Mutating a minibinder against a Massilia DUF4265 protein

The target was a DUF4265 domain-containing protein from unclassified Massilia.

Target sequence: MEQVKIVFESEEGVENLWATPVADGFVLDNYPFYLKGVNFGDLVAARSLAPGCYAYERTLAKSPHSCYRVFYERMQLARAEALLASLRAIGCAFERSPMEKHELVALHIPDTVSADAAWAILETGLDEGTWQVQEGEDRHPCLQEGQD

Starting binder: DDDDEFILVILDKDESPRDGIHLEVDKKELDEIVKKLKKSGSNFLVVNVIPIKGNKFEFKAELFKDGKLIKN

Co-folded model of the target and the binder:
Amino acid sequence: MEQVKIVFESEEGVENLWATPVADGFVLDNYPFYLKGVNFGDLVAARSLAPGCYAYERTLAKSPHSCYRVFYERMQLARAEALLASLRAIGCAFERSPMEKHELVALHIPDTVSADAAWAILETGLDEGTWQVQEGEDRHPCLQEGQD
Amino acid sequence: DDDDEFILVILDKDESPRDGIHLEVDKKELDEIVKKLKKSGSNFLVVNVIPIKGNKFEFKAELFKDGKLIKN
């Protein structure tokens, strides 16, 4: 199955994502680094710009997955990688964008992974000063009702 | 403030920021490089990394195509 590019250019973010064409639109196949409002697995509508390149129009169906971004100085790499390994161990995945001084990570939290478990690991890095965190899309169910 | 950090993403035509050249720059460096990129008609993304309380952050990003800012 050939993938295409979906171009996002809005006040809420700019980024191109890979997507798989399907009968009703395009299914996003990347973990976004910069965008909000869309995520891996979303079904989107898009208009052709050129062969293999489409302009995002709207989201048709949202996936149940969550995403966060993690940003850390490379001097923290050893500790950050240990925490990322813990996230992978519980079922998360990620894409990395290393830079000279920092690394930016797009974290994918599948709907099958406990949001509390993933957040506990993220919070460990925050508390230790290992990294900074941005919420991308939090789509996991919220257990707001007390079960005392 | 001199703690401000920017990510400058230099793009080929139709290239995604995930695949571009990422440069970490302060404001002085940013202004110098952006001037050159505008003159050459380059595509690039300027990302201001804004620290937030609790070691969180947000991005404020501006896209330039052919050296010109794309505004909404």

Every structure and binding outcome here came from computation, not from experimental measurement.

The first variant, L45D, replaced a binder leucine that rested against the target's Val14. Its predicted affinity fell relative to the starting design, which remained the working design. No reliable pose emerged, leaving the aspartate's contacts unknown, though a charge is generally a poor partner for valine.

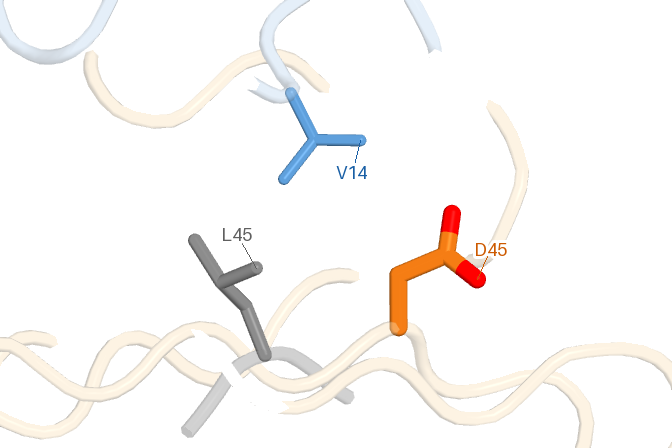
L45D overlaid on the earlier pose near target Val14, with the old side chain gray, the new one orange and target residues blue. Here and below, any dashes link polar atoms that lie close in one sampled model; the text follows the consensus of the predictions, so the two can differ.

A61I changed a binder strand residue that had no consistent contact with the target. Once it was in the sequence, predicted affinity was far higher, and this became the working design. Ile61 packed against the target's Tyr34, probably covering aromatic surface that alanine was too short to reach. The binder's Phe59 also gained a contact with target Gln134.

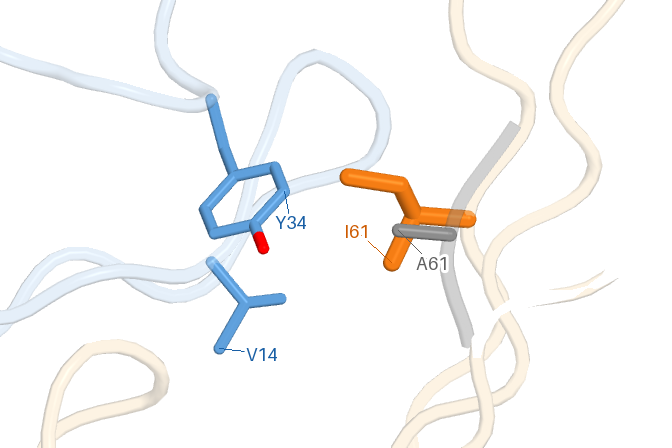
A61I beside target Val14 and Tyr34.

F59A, on the same strand, removed a ring that lay against the target's Tyr34, Leu104 and Gln134. Introducing it sharply decreased modelled affinity, so Phe59 stayed. Alanine only grazed Gln134, likely leaving a hollow in a largely hydrophobic part of the interface.

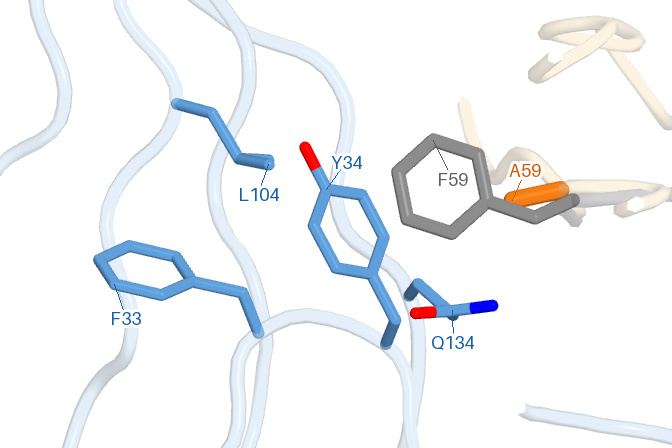
F59A among target Phe33, Tyr34, Leu104 and Gln134.

K65W replaced a binder loop lysine that formed a salt bridge with the target's Glu9. For this variant, predicted affinity dropped, and the lysine was kept. Tryptophan found no lasting partner, and the binder's Leu63 came away from target Glu9 and Val14. New contacts elsewhere apparently could not make up for these losses.

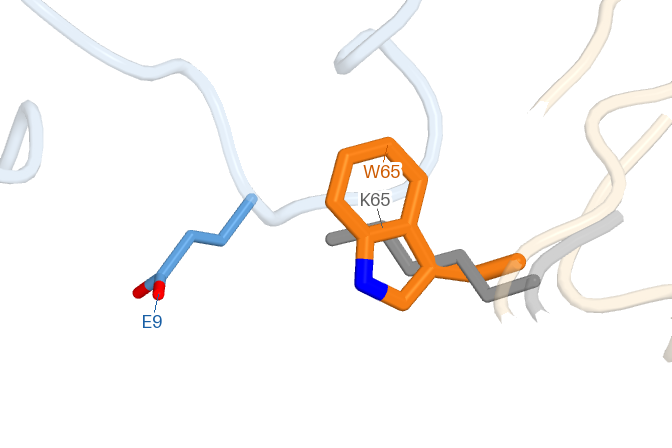
K65W near target Glu9.

L45F put an aromatic ring in place of the binder leucine touching target Val14. With it in the sequence, computed affinity was lower, so leucine remained. Phenylalanine packed on the target's Tyr34 instead of Val14, suggesting that hydrophobicity alone was not enough here and that shape mattered too.

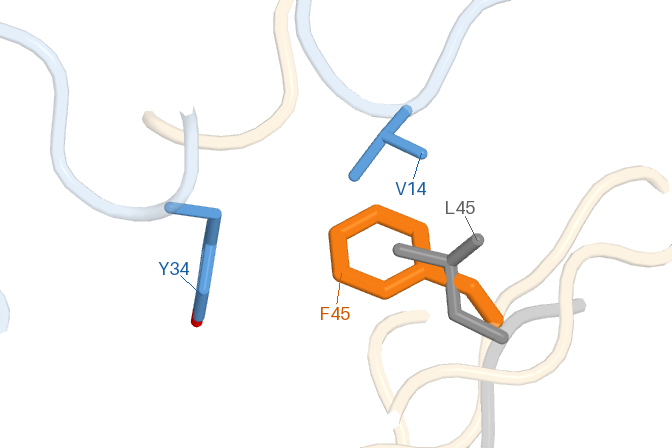
L45F with target Val14 and Tyr34.

F57Y added a hydroxyl to a binder ring nestled among the target's Arg69, Phe71, Gln132, Val133 and Gln134. Introducing it greatly decreased predicted affinity, and it was discarded. Tyrosine kept the backbone hydrogen bond to Val133 and most of the packing, but lost Arg69. The site may have been too snug for a hydroxyl, or unable to satisfy one.

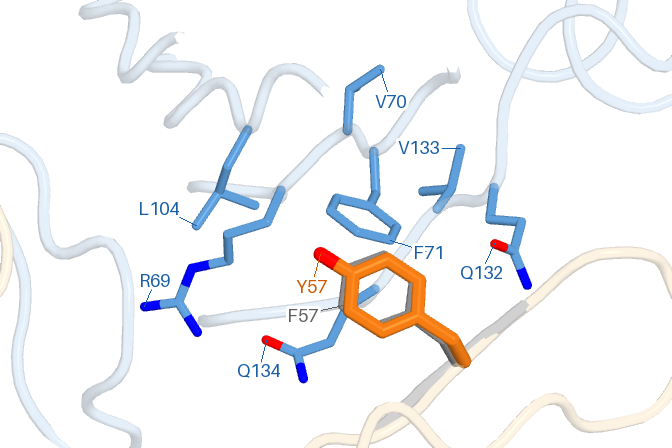
F57Y surrounded by target Arg69, Phe71, Gln132, Val133 and Gln134.

L63Y replaced a binder strand leucine lying against the target's Glu9 and Val14. For this variant, predicted affinity rose, and the working design became A61I/L63Y. Tyrosine kept that packing, extended it to target Gly13 and hydrogen-bonded to Glu9. A ring with a polar tip seemed well suited to this mixed surface. Elsewhere, binder Lys56 met target Trp119, while binder Leu45 eased away from Val14.

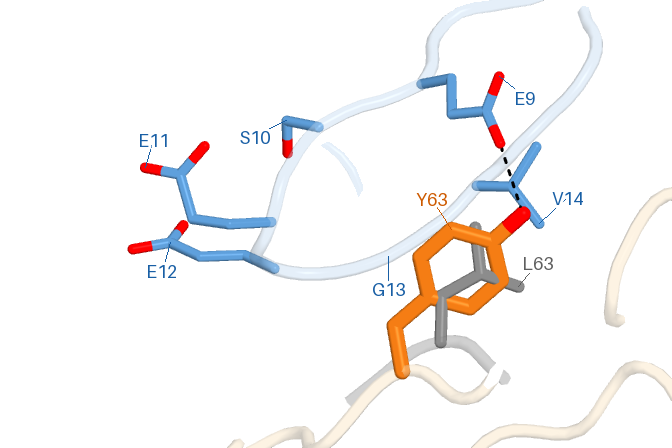
L63Y along the target stretch from Glu9 to Val14.

E58D shortened a binder glutamate that formed a salt bridge with target Lys36 and both packed against and hydrogen-bonded to Gln134. Once it was in place, expected affinity was essentially unchanged, and Glu58 was retained. Aspartate gave up the packing but preserved both polar interactions, which were probably what mattered.

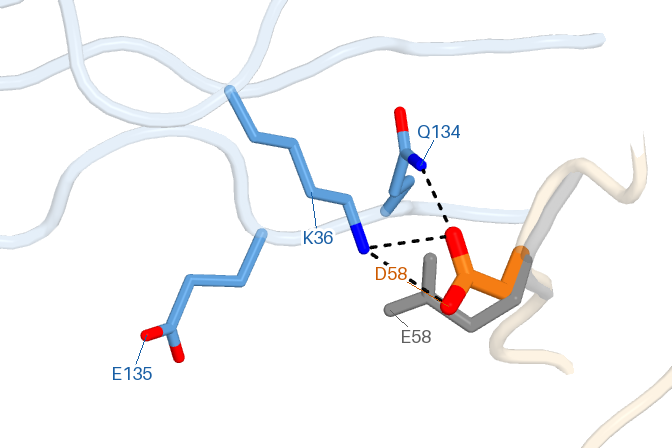
E58D near target Lys36, Gln134 and Glu135.

L45K changed a binder leucine that now only brushed the target's Gly13 and Val14. Introducing it decreased modelled affinity by a wide margin, and it was dropped. Lysine hydrogen-bonded to the backbone of Val14, but the binder's Asp14 and Ser16 lost their hold on target Asn16. Leucine may have mattered partly by letting that binder loop sit undisturbed.

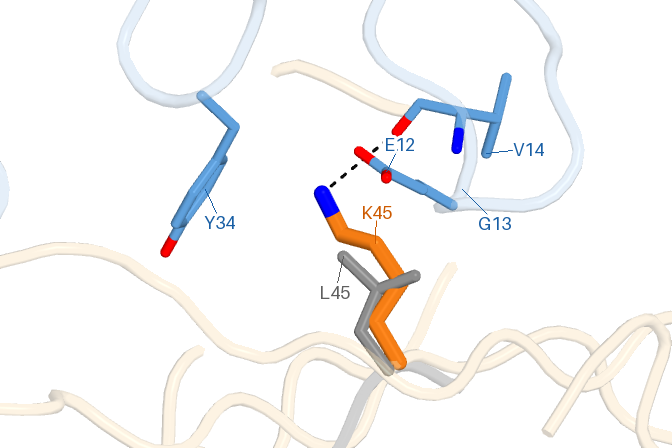
L45K beside target Glu12, Gly13, Val14 and Tyr34.

H22P replaced a binder strand histidine that leaned on the target's Met99. For this variant, predicted affinity stayed about level, and the working design was left alone. Proline often disrupts strands, but here it touched Met99 too, suggesting that the contact did not depend on histidine's particular chemistry.

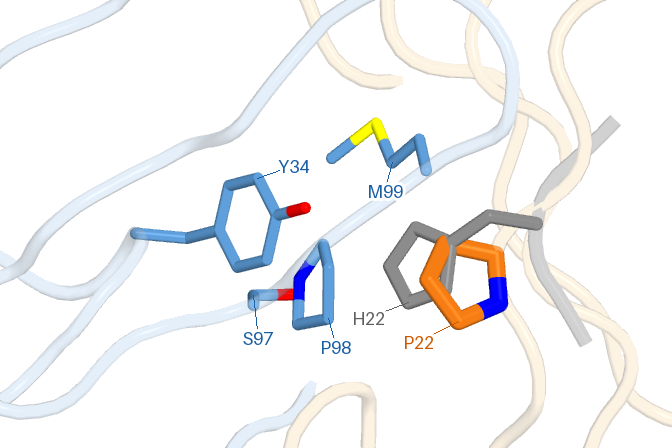
H22P near target Tyr34, Ser97, Pro98 and Met99.

D1H altered the binder's N-terminal residue, which had no stable target contact. With histidine there, computed affinity was about the same, and the mutation was not adopted. The new residue also stayed clear of the target, which likely explains the indifference.

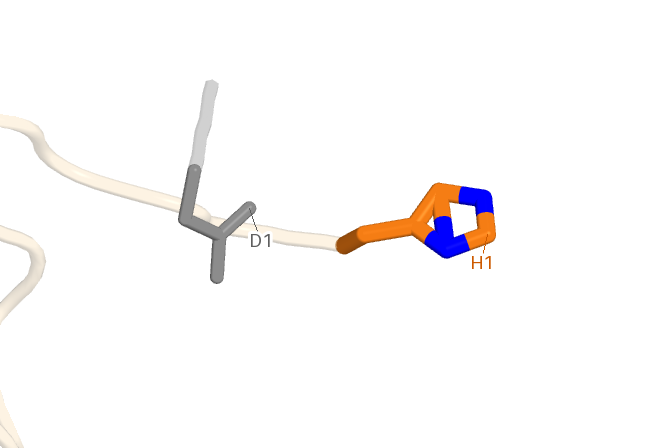
D1H with the old binder overlaid on the new pose and no target residue close enough to draw.

K65V replaced the binder lysine that both packed on and paired its charge with target Glu9. Introducing it steeply decreased predicted affinity, so Lys65 stayed. Valine made no dependable contact, and the binder's Tyr63 lost its hydrogen bond and packing with Glu9 as well. Together with K65W, this suggested that the salt bridge also helped seat residue 63.

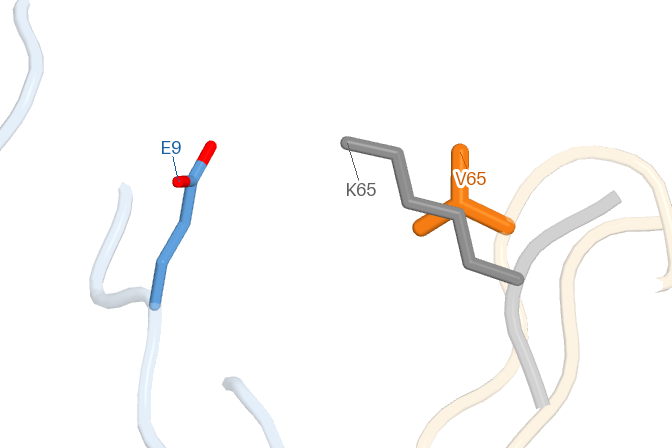
K65V near target Glu9.

L45D came up again, now in the A61I/L63Y background, where the binder's leucine lightly touched target Gly13 and Val14. For this variant, modelled affinity fell, and leucine was kept. Aspartate packed on Gly13 and hydrogen-bonded to the Val14 backbone, while binder Ser16 lost its hydrogen bond to target Asn16. As with lysine, the new bond may have come at the loop's expense.

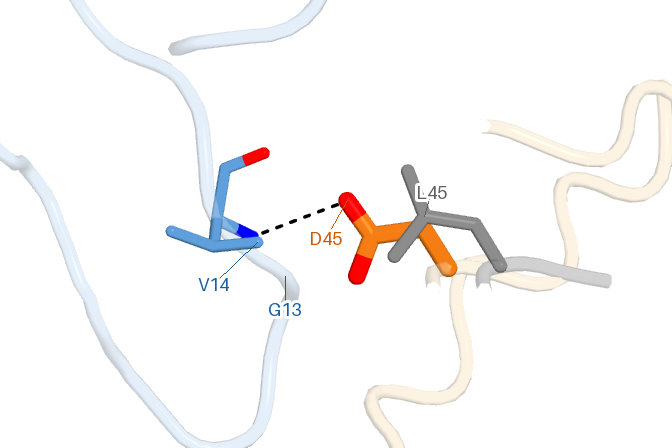
L45D beside target Gly13 and Val14.

P51V changed a binder strand proline that just skimmed the target's Gln132. Once it was in the sequence, predicted affinity was roughly unchanged, so proline remained. Valine sat more firmly against Gln132, but binder Lys56 left target Trp119, and the two effects may have cancelled.

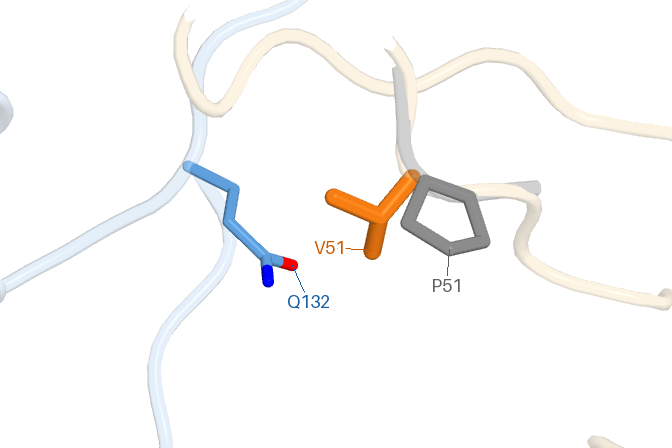
P51V next to target Gln132.

K56D reversed the charge of the binder lysine lying against the target's helical Trp119. Introducing it decreased expected affinity, and it was set aside. Aspartate only grazed target Leu126, Gln132 and Val133, and binder Glu58 lost its hydrogen bond to Gln134. A short acid probably could not replace a long, positive side chain against an aromatic ring.

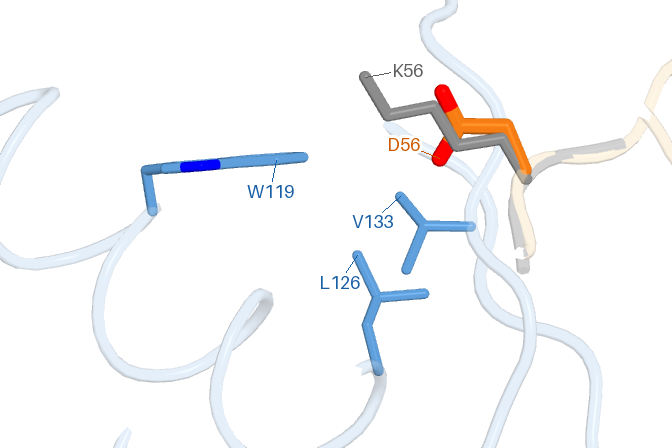
K56D near target Trp119, Leu126 and Val133.

V9I lengthened a valine in the binder's first strand that scarcely reached target Tyr34. For this variant, predicted affinity rose, making V9I/A61I/L63Y the working design. Isoleucine packed against Tyr34, and binder Ile61 gained a contact with target Glu12. The extra carbon likely closed a small gap while preserving the branched shape that strands favor.

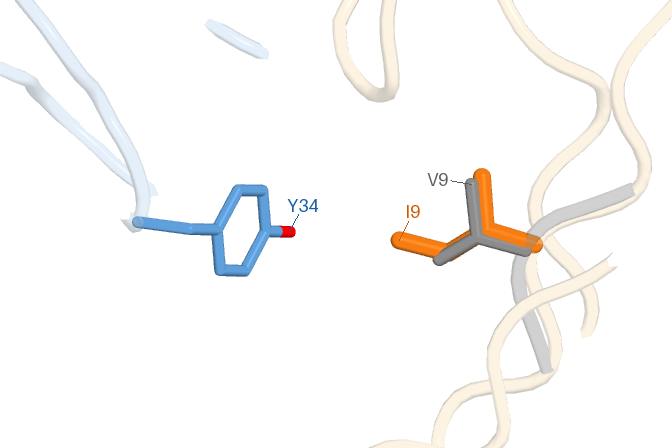
V9I beside target Tyr34.

E24D shortened a binder glutamate that packed on the target's Met99, Lys101 and His102, hydrogen-bonding to the backbone from Glu100 to His102 and to the histidine side chain. With it in place, computed affinity was far lower, so Glu24 stayed. Aspartate lost the backbone bond to Glu100 and the packing on His102, and sat near Glu100's negative charge. Binder Glu5 also lost its salt bridge to Lys101. This loop seemed to need glutamate's full reach.

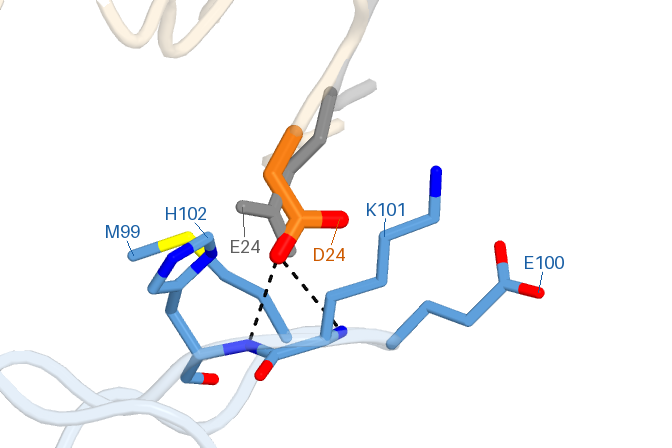
E24D against target Met99, Glu100, Lys101 and His102.

K56R exchanged the binder lysine on target Trp119 for another long, positive residue. Introducing it left predicted affinity about the same, and lysine was retained. Arginine packed on Trp119 too, consistent with length, positive charge or both being what aspartate had lacked.

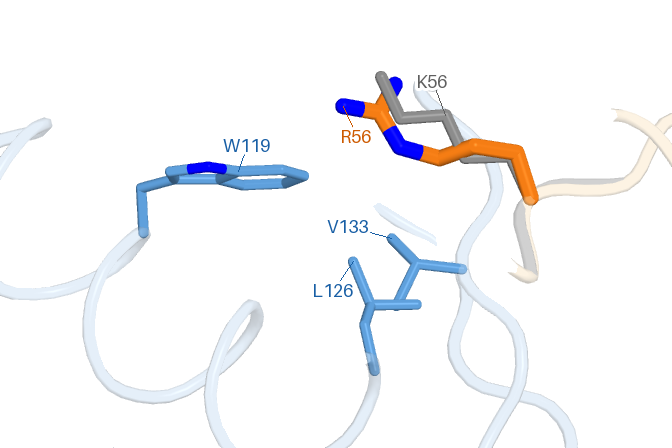
K56R near target Trp119, Leu126 and Val133.

The best design overall was V9I/A61I/L63Y, with a confidently modelled interface and predicted binding far stronger than that of the starting design.

Final binder: DDDDEFILIILDKDESPRDGIHLEVDKKELDEIVKKLKKSGSNFLVVNVIPIKGNKFEFKIEYFKDGKLIKN

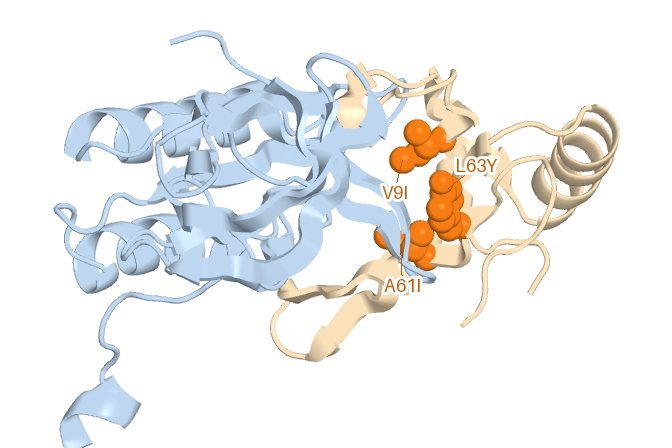
The final complex, with the target pale blue, the binder pale orange and the side chains of V9I/A61I/L63Y as orange spheres.

Against this target, the predictions favored hydrophobic packing around its Tyr34, supplied by the binder's Ile9, Phe59 and Ile61, along with phenylalanine at binder position 57 against target Arg69 and Phe71. Target Glu9 was best served by a tyrosine at binder position 63 and a lysine at 65, and the target's Glu100 to His102 loop by a full-length glutamate at 24. Binder position 56 suited lysine or arginine against target Trp119, and 58 took either acid opposite target Lys36. Leucine beat every replacement tried at binder position 45, while 1, 22 and 51 tolerated the changes made.

The models argued against shrinking the binder's Phe59 or Glu24, adding a hydroxyl to Phe57, trading Lys65 for a hydrophobic residue, making position 56 acidic, or putting a charge or an aromatic ring at 45. They favored extending side chains onto nearby target surface while keeping the established polar contacts intact.